Side-chain substitutions in an antibody Fv modelled against ribosomal protein L17

The target is 50S ribosomal protein L17 from Candidatus Niyogibacteria.

Target sequence: MRHRKKGRKFGRVRKTRKAFLKSVLRSFVERGKIETTLARAKTVGSLAEKLVTKAKKGGLSKRREIMFWLTPSQTSKILEISQAFKNRRGGYTRITRTRRREHDKAEMAILEFVK

Starting Fv, with heavy chain (HC) and light chain (LC) each numbered sequentially: VH: EVQLQESGPSLVKPSQTLSLTCSVTGDYELFRSYSWIRKFPGNKLEYMGYISYSGNANYHPSLKSRISITRDTSKNQYYLQLNSVTTEDTATYYCARYPPVYWGQGTSVTVSS VL: DIVLTQSPATLSVTPGDSVSLSCRASQSLMGFLHWYQQKSHESPRLLIKYVSELASGIPSRFSGSGSGTDFTLSINSVETEDFGMYFCQQIIELLSTFGGGTKLEIK

Folding the sequences together gives this model.
Amino acid sequence: MRHRKKGRKFGRVRKTRKAFLKSVLRSFVERGKIETTLARAKTVGSLAEKLVTKAKKGGLSKRREIMFWLTPSQTSKILEISQAFKNRRGGYTRITRTRRREHDKAEMAILEFVK
Amino acid sequence: EVQLQESGPSLVKPSQTLSLTCSVTGDYELFRSYSWIRKFPGNKLEYMGYISYSGNANYHPSLKSRISITRDTSKNQYYLQLNSVTTEDTATYYCARYPPVYWGQGTSVTVSS
Amino acid sequence: DIVLTQSPATLSVTPGDSVSLSCRASQSLMGFLHWYQQKSHESPRLLIKYVSELASGIPSRFSGSGSGTDFTLSINSVETEDFGMYFCQQIIELLSTFGGGTKLEIK
């Protein structure tokens, strides 16, 4: 829970972070598996699982909520992905720690949809 | 390159079950779903249903009482069964990668005595 | 069911003409519509994704437009290879539907 830090500027910094988060999430939905920092994997994984839950519920309202994050083609993809989890309640993604990135020592992980 | 090929009988008698096979090669996507679609004489297309990667099938309501879509993942084959056929089921049957991006050649099926 | 109505049913043109094919939906599709071409004795071919996005390998003379319930496929300067059937498909639902088709034929 790194979302509220003392001294963090709101506005432009928050908008830039949200745009970056959308980009990582979109890449994950398209590829089904990404390598990123552990912190990003946790955040994107949680968001992806929420989108799968919305896709399972269906309806135009949920479709609009998904499309806040995803393009039309990616929305179709998450709807397709959700059919694989029709009989499952949560736990749609998995995070596996891999290595530390050499230049900045960031803890890296693989985020993927479970099979 | 994803390739799909339909196979099965070209002639089926009324009241019998139509059984078709879709053989798939070259599809390496993680979440692969496949559809059955048919084209009637007169050029009308009907989306019959699909089967998801996990084996969950969904059918168009008009066919739900007599359609079954199944698979054998070890053979990478997808199957259509349509029970209690009539002459109105005469059509060209296609399998396709969902949503239809890749289509098979189609197989023509006539329902006749 | 979402009904897609294509018009005209048949469109007769001379090669070099520019044409527009209509698809109307019984309810808003939110941009979830595809266009297909099917020539005689061939399988359908995806032309346009999500109203206006050209599919891979499709010539730029094809374009799509529209929103809500009204959609148009345009062919700028029809070539002889373009004659055949054209279908729209709604993909807003996982169990989708197709339009009735427009036959593009030589005058």

All structures, and the effects of all mutations on binding, are computational predictions rather than measurements.

The first variant changes M to L at LC position 30, in CDR-L1, where the methionine rests against target R63 and R64. It performs on a par with the starting design in silico. Leucine keeps these contacts and reaches target L60, while LC L94 picks up target L79. Either hydrophobic side chain seems able to cover the aliphatic stems of the arginines, and the starting design remains the template.

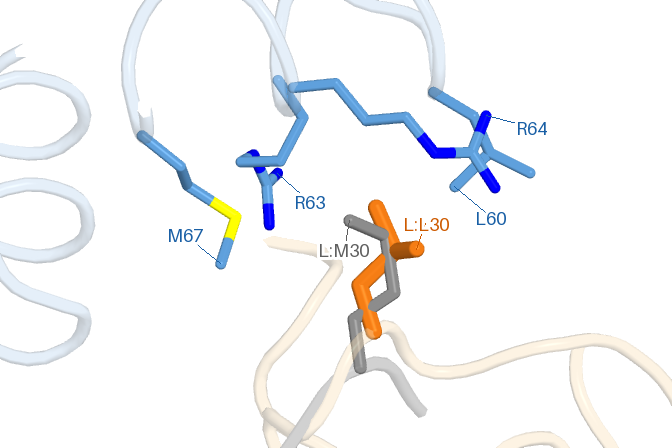
M to L at LC position 30 near target L60, R63, R64 and M67, with the old side chain gray, the new one orange and target residues blue. Dashes in these pictures mark polar contacts in a single prediction; the description keeps to bonds found in a majority of the models.

In CDR-H2, N is changed to W at HC position 56, replacing a residue that hydrogen-bonds to the backbone of target Q83. The modelled interaction is essentially unchanged. Tryptophan gives up the bond and lies against target K86, perhaps an even trade, and it is not retained.

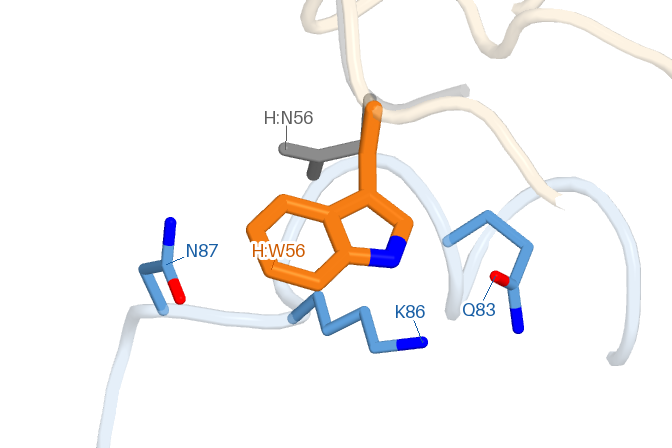
N to W at HC position 56, with target Q83, K86 and N87.

The mutation of S to A at HC position 33, in CDR-H1, concerns a serine that sits against target E80 and hydrogen-bonds to it through both backbone and side chain. This variant underperforms the template in silico and is discarded. Only the backbone bond survives, which suggests that the hydroxyl is a valuable donor to the glutamate's carboxylate.

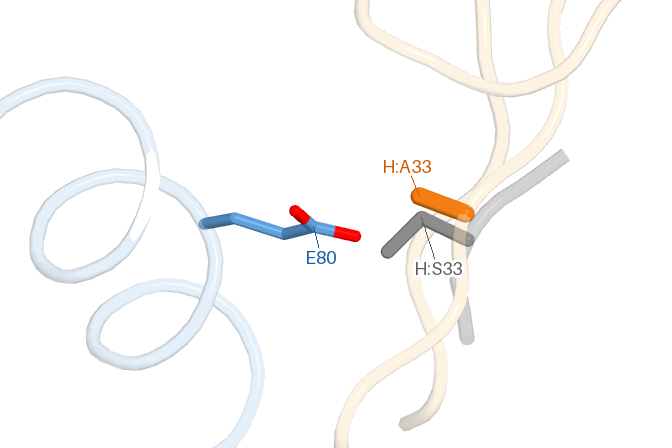
S to A at HC position 33, with target E80.

In CDR-L3, L is changed to M at LC position 94, where the leucine touches target Q83. The modelled interaction gets stronger, and this variant becomes the template. Methionine contacts target L79 and E80 as well as Q83, probably because its longer, unbranched side chain can extend along the helix.

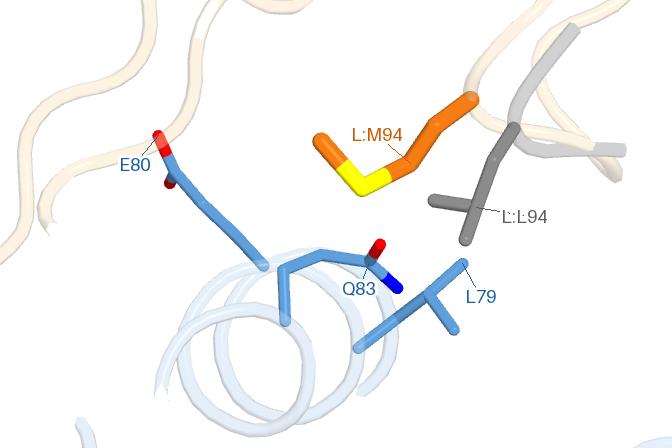
L to M at LC position 94, with target L79, E80 and Q83.

Nearby, I is changed to F at LC position 92, a residue that engages target R63 through a backbone hydrogen bond. The variant outperforms the template in silico and replaces it. The bond persists, the ring settles against target L60 and R63, and HC Y53 gains contact with target A84. A broad aromatic face plausibly covers leucine and arginine surface that isoleucine leaves exposed.

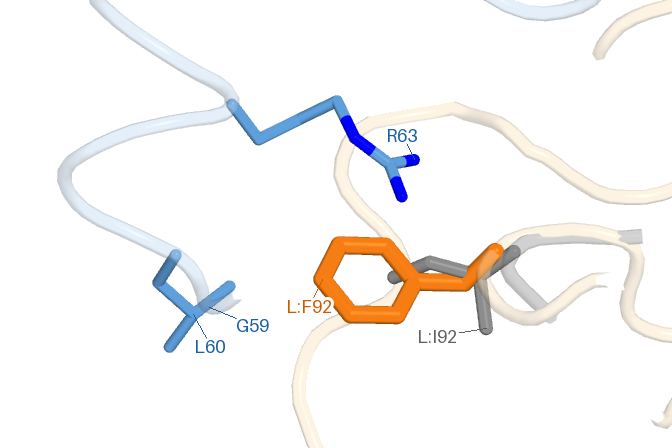
I to F at LC position 92, with target G59, L60 and R63.

Another variant changes S to T at HC position 33, the serine hydrogen-bonded to target E80. The modelled interaction holds steady, so the template keeps serine. Threonine reproduces the backbone bond, the side-chain bond and the close contact. Taken with the alanine result, this implies that the hydroxyl matters and an added methyl is merely tolerated.

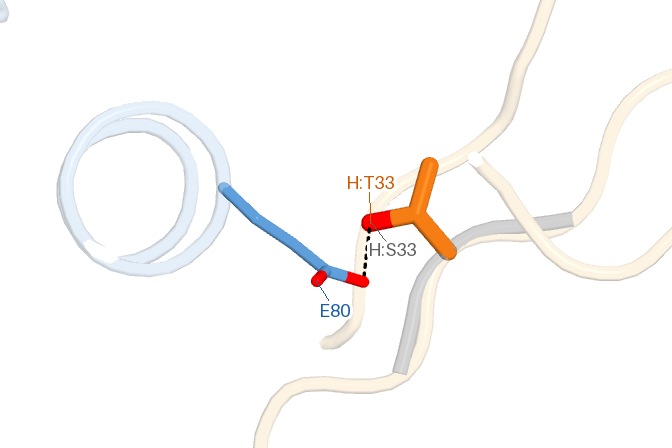
S to T at HC position 33, with target E80.

Four mutations are then combined: L to R at HC position 30, S to T at HC position 52, F to Y at LC position 32 and M to Q at LC position 94. In the template, HC L30 touches target K115 and HC S52 touches target Q83. LC F32 lies against target R63, M67, P72 and T75, and LC M94 against target L79, E80 and Q83. The variant underperforms by a wide margin in silico, and all four are dropped. The complex cannot be modelled reliably, so its contacts are unknown. An arginine near a lysine, or added polarity at hydrophobic contacts, could be unfavorable, but no single mutation can be blamed.

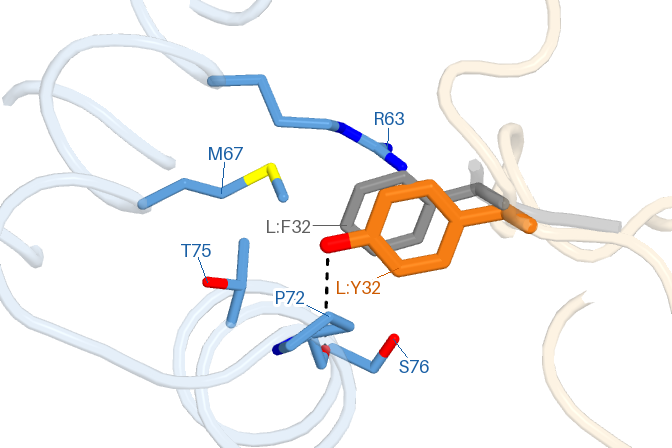
F to Y at LC position 32, with target R63, M67, P72, T75 and S76.

A different set combines S to T at HC position 33, Y to G at HC position 98, P to L at HC position 99 and G to I at LC position 31. Beforehand, HC S33 bonds to target E80 and HC Y98, in CDR-H3, leans on it, while HC P99 and LC G31 have no consistent contact with the target. The modelled interaction gets stronger, and all four enter the template.

HC T33 preserves the bonds to target E80, which HC G98 only grazes. HC L99 now meets target S76, and LC I31 meets target M67 and P72. Elsewhere, LC S28 reaches target L60 and HC E29 moves away from the like charge of target E80, while HC L30 and Y53 lose contact with target K115 and A84, respectively. The added hydrophobic contacts are a plausible source of the gain, but only the threonine has been tested alone, and it was neutral.

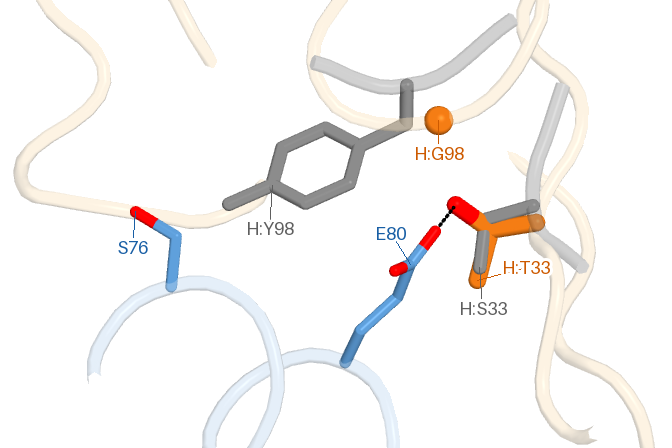
S to T at HC position 33 and Y to G at HC position 98, with target S76 and E80.

The mutation of N to H at HC position 56 replaces an asparagine that now only brushes target Q83, K86 and N87. In silico, the variant is level with the template, which stands. Histidine finds no lasting partner. As tryptophan was also neutral, this position appears to contribute little.

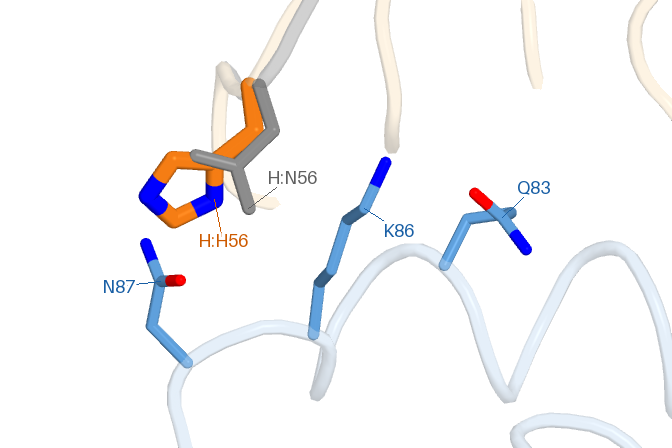
N to H at HC position 56, with target Q83, K86 and N87.

In the same loop, S is changed to L at HC position 54, where the serine touches target A84 and hydrogen-bonds to its backbone. The modelled interaction is no stronger or weaker, and serine stays. Leucine loses the bond but contacts target A84, F85 and K115. HC F31 shifts from target A84 to target G32, while HC S52 and Y53 gain target A84 and I81, respectively. The wider contact may simply offset the lost bond.

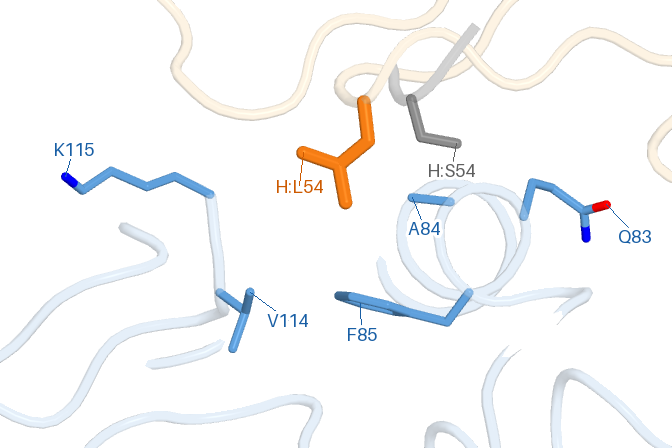
S to L at HC position 54, with target Q83, A84, F85, V114 and K115.

At HC position 98, G is changed to N, replacing a glycine that scarcely reaches target E80. The variant matches the template in silico and is not adopted. Asparagine is similarly remote from the glutamate, so its amide apparently adds nothing, and HC Y53 takes over from HC F31 at target A84.

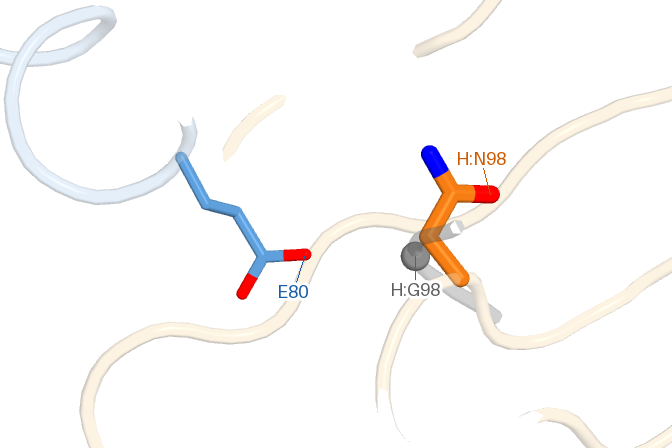
G to N at HC position 98, with target E80.

The mutation of F to L at HC position 31 removes a ring from the hydrophobic patch formed by target I81, A84, F85 and F113. There is little change in the modelled interaction, and the template keeps phenylalanine. Leucine contacts only target I81 and F113, but HC Y53 now lies against target I81 and A84 and hydrogen-bonds to the backbone of target V114. This neighbor may compensate for the smaller side chain.

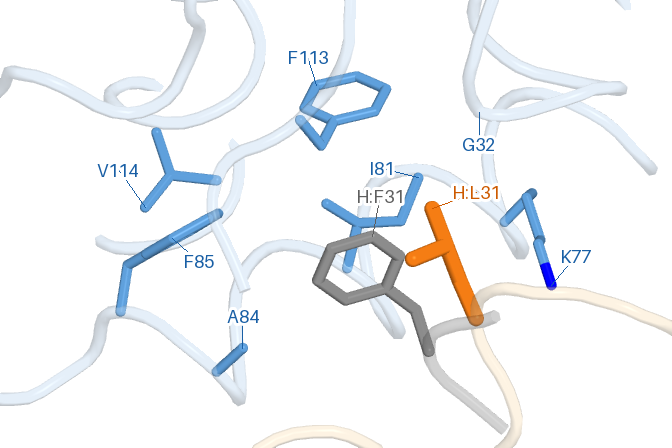
F to L at HC position 31, with target G32, K77, I81, A84, F85, F113 and V114.

At HC position 99, L is changed to I, where the leucine rests on target S76. The variant performs comparably in silico, leaving the template as it is. Isoleucine touches target E80 as well as S76. HC R32 forms a salt bridge with target E80 but also nears the like charge of target K77, effects that may cancel, and HC N56 regains its bond to the backbone of target Q83.

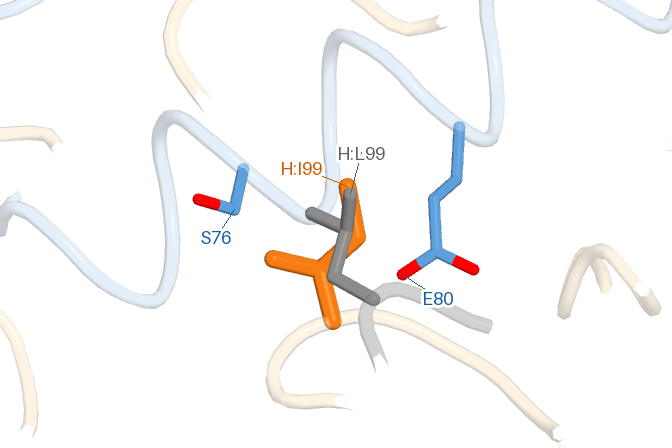
L to I at HC position 99, with target S76 and E80.

In CDR-L1, F is changed to V at LC position 32, whose ring contacts target R63, M67, P72 and T75. The modelled interaction gets much weaker, and the mutation is rejected. Valine reaches only target R63, and LC S28 loses target L60, although LC F92 gains target G59. Valine is hydrophobic but probably too short to fill the site between the two helices.

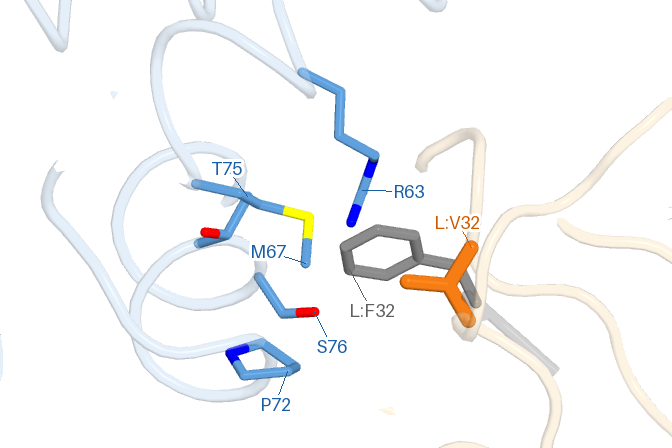
F to V at LC position 32, with target R63, M67, P72, T75 and S76.

A further variant changes L to F at HC position 99, again replacing the leucine beside target S76. It neither outperforms nor underperforms the template in silico, and leucine is kept. Like isoleucine, the ring contacts target S76 and E80, suggesting that this site accepts hydrophobic side chains of varied shape.

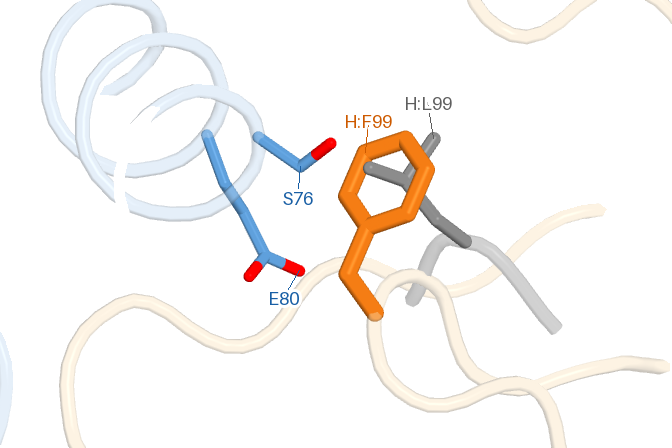
L to F at HC position 99, with target S76 and E80.

The best design is therefore the current template, carrying HC T33, G98 and L99 with LC I31, F92 and M94. Its interface is predicted with confidence, and it far outperforms the starting design in silico.

Final Fv: VH: EVQLQESGPSLVKPSQTLSLTCSVTGDYELFRTYSWIRKFPGNKLEYMGYISYSGNANYHPSLKSRISITRDTSKNQYYLQLNSVTTEDTATYYCARGLPVYWGQGTSVTVSS VL: DIVLTQSPATLSVTPGDSVSLSCRASQSLMIFLHWYQQKSHESPRLLIKYVSELASGIPSRFSGSGSGTDFTLSINSVETEDFGMYFCQQIFEMLSTFGGGTKLEIK

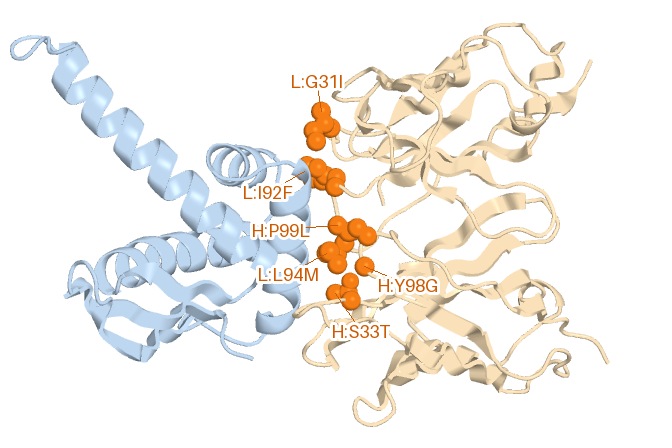
The final complex, with the target pale blue, the binder pale orange and side chains that differ from the starting design as orange spheres.

The predictions favor a binder that covers the target's helical surface with large nonpolar side chains and offers a hydroxyl to target E80. The clearest preferences are for phenylalanine at LC position 32, against target R63, M67, P72 and T75; phenylalanine at LC position 92, over target L60 and R63; methionine at LC position 94, along target L79, E80 and Q83; and serine or threonine at HC position 33. LC I31 and HC L99 add hydrophobic contact, although their benefit is seen only within a combination.

The patch around target I81 and F113 accepts phenylalanine or leucine at HC position 31, and LC position 30 and HC positions 54, 56, 98 and 99 tolerate the alternatives tried. The salt bridge from HC E29 to target K77 and the hydrogen bonds from HC Y50 to target Q83 and LC Y50 to target S76 persist, but their importance is untested. The predictions argue against shrinking LC F32, removing the hydroxyl at HC position 33, or combining HC R30 and T52 with LC Y32 and Q94.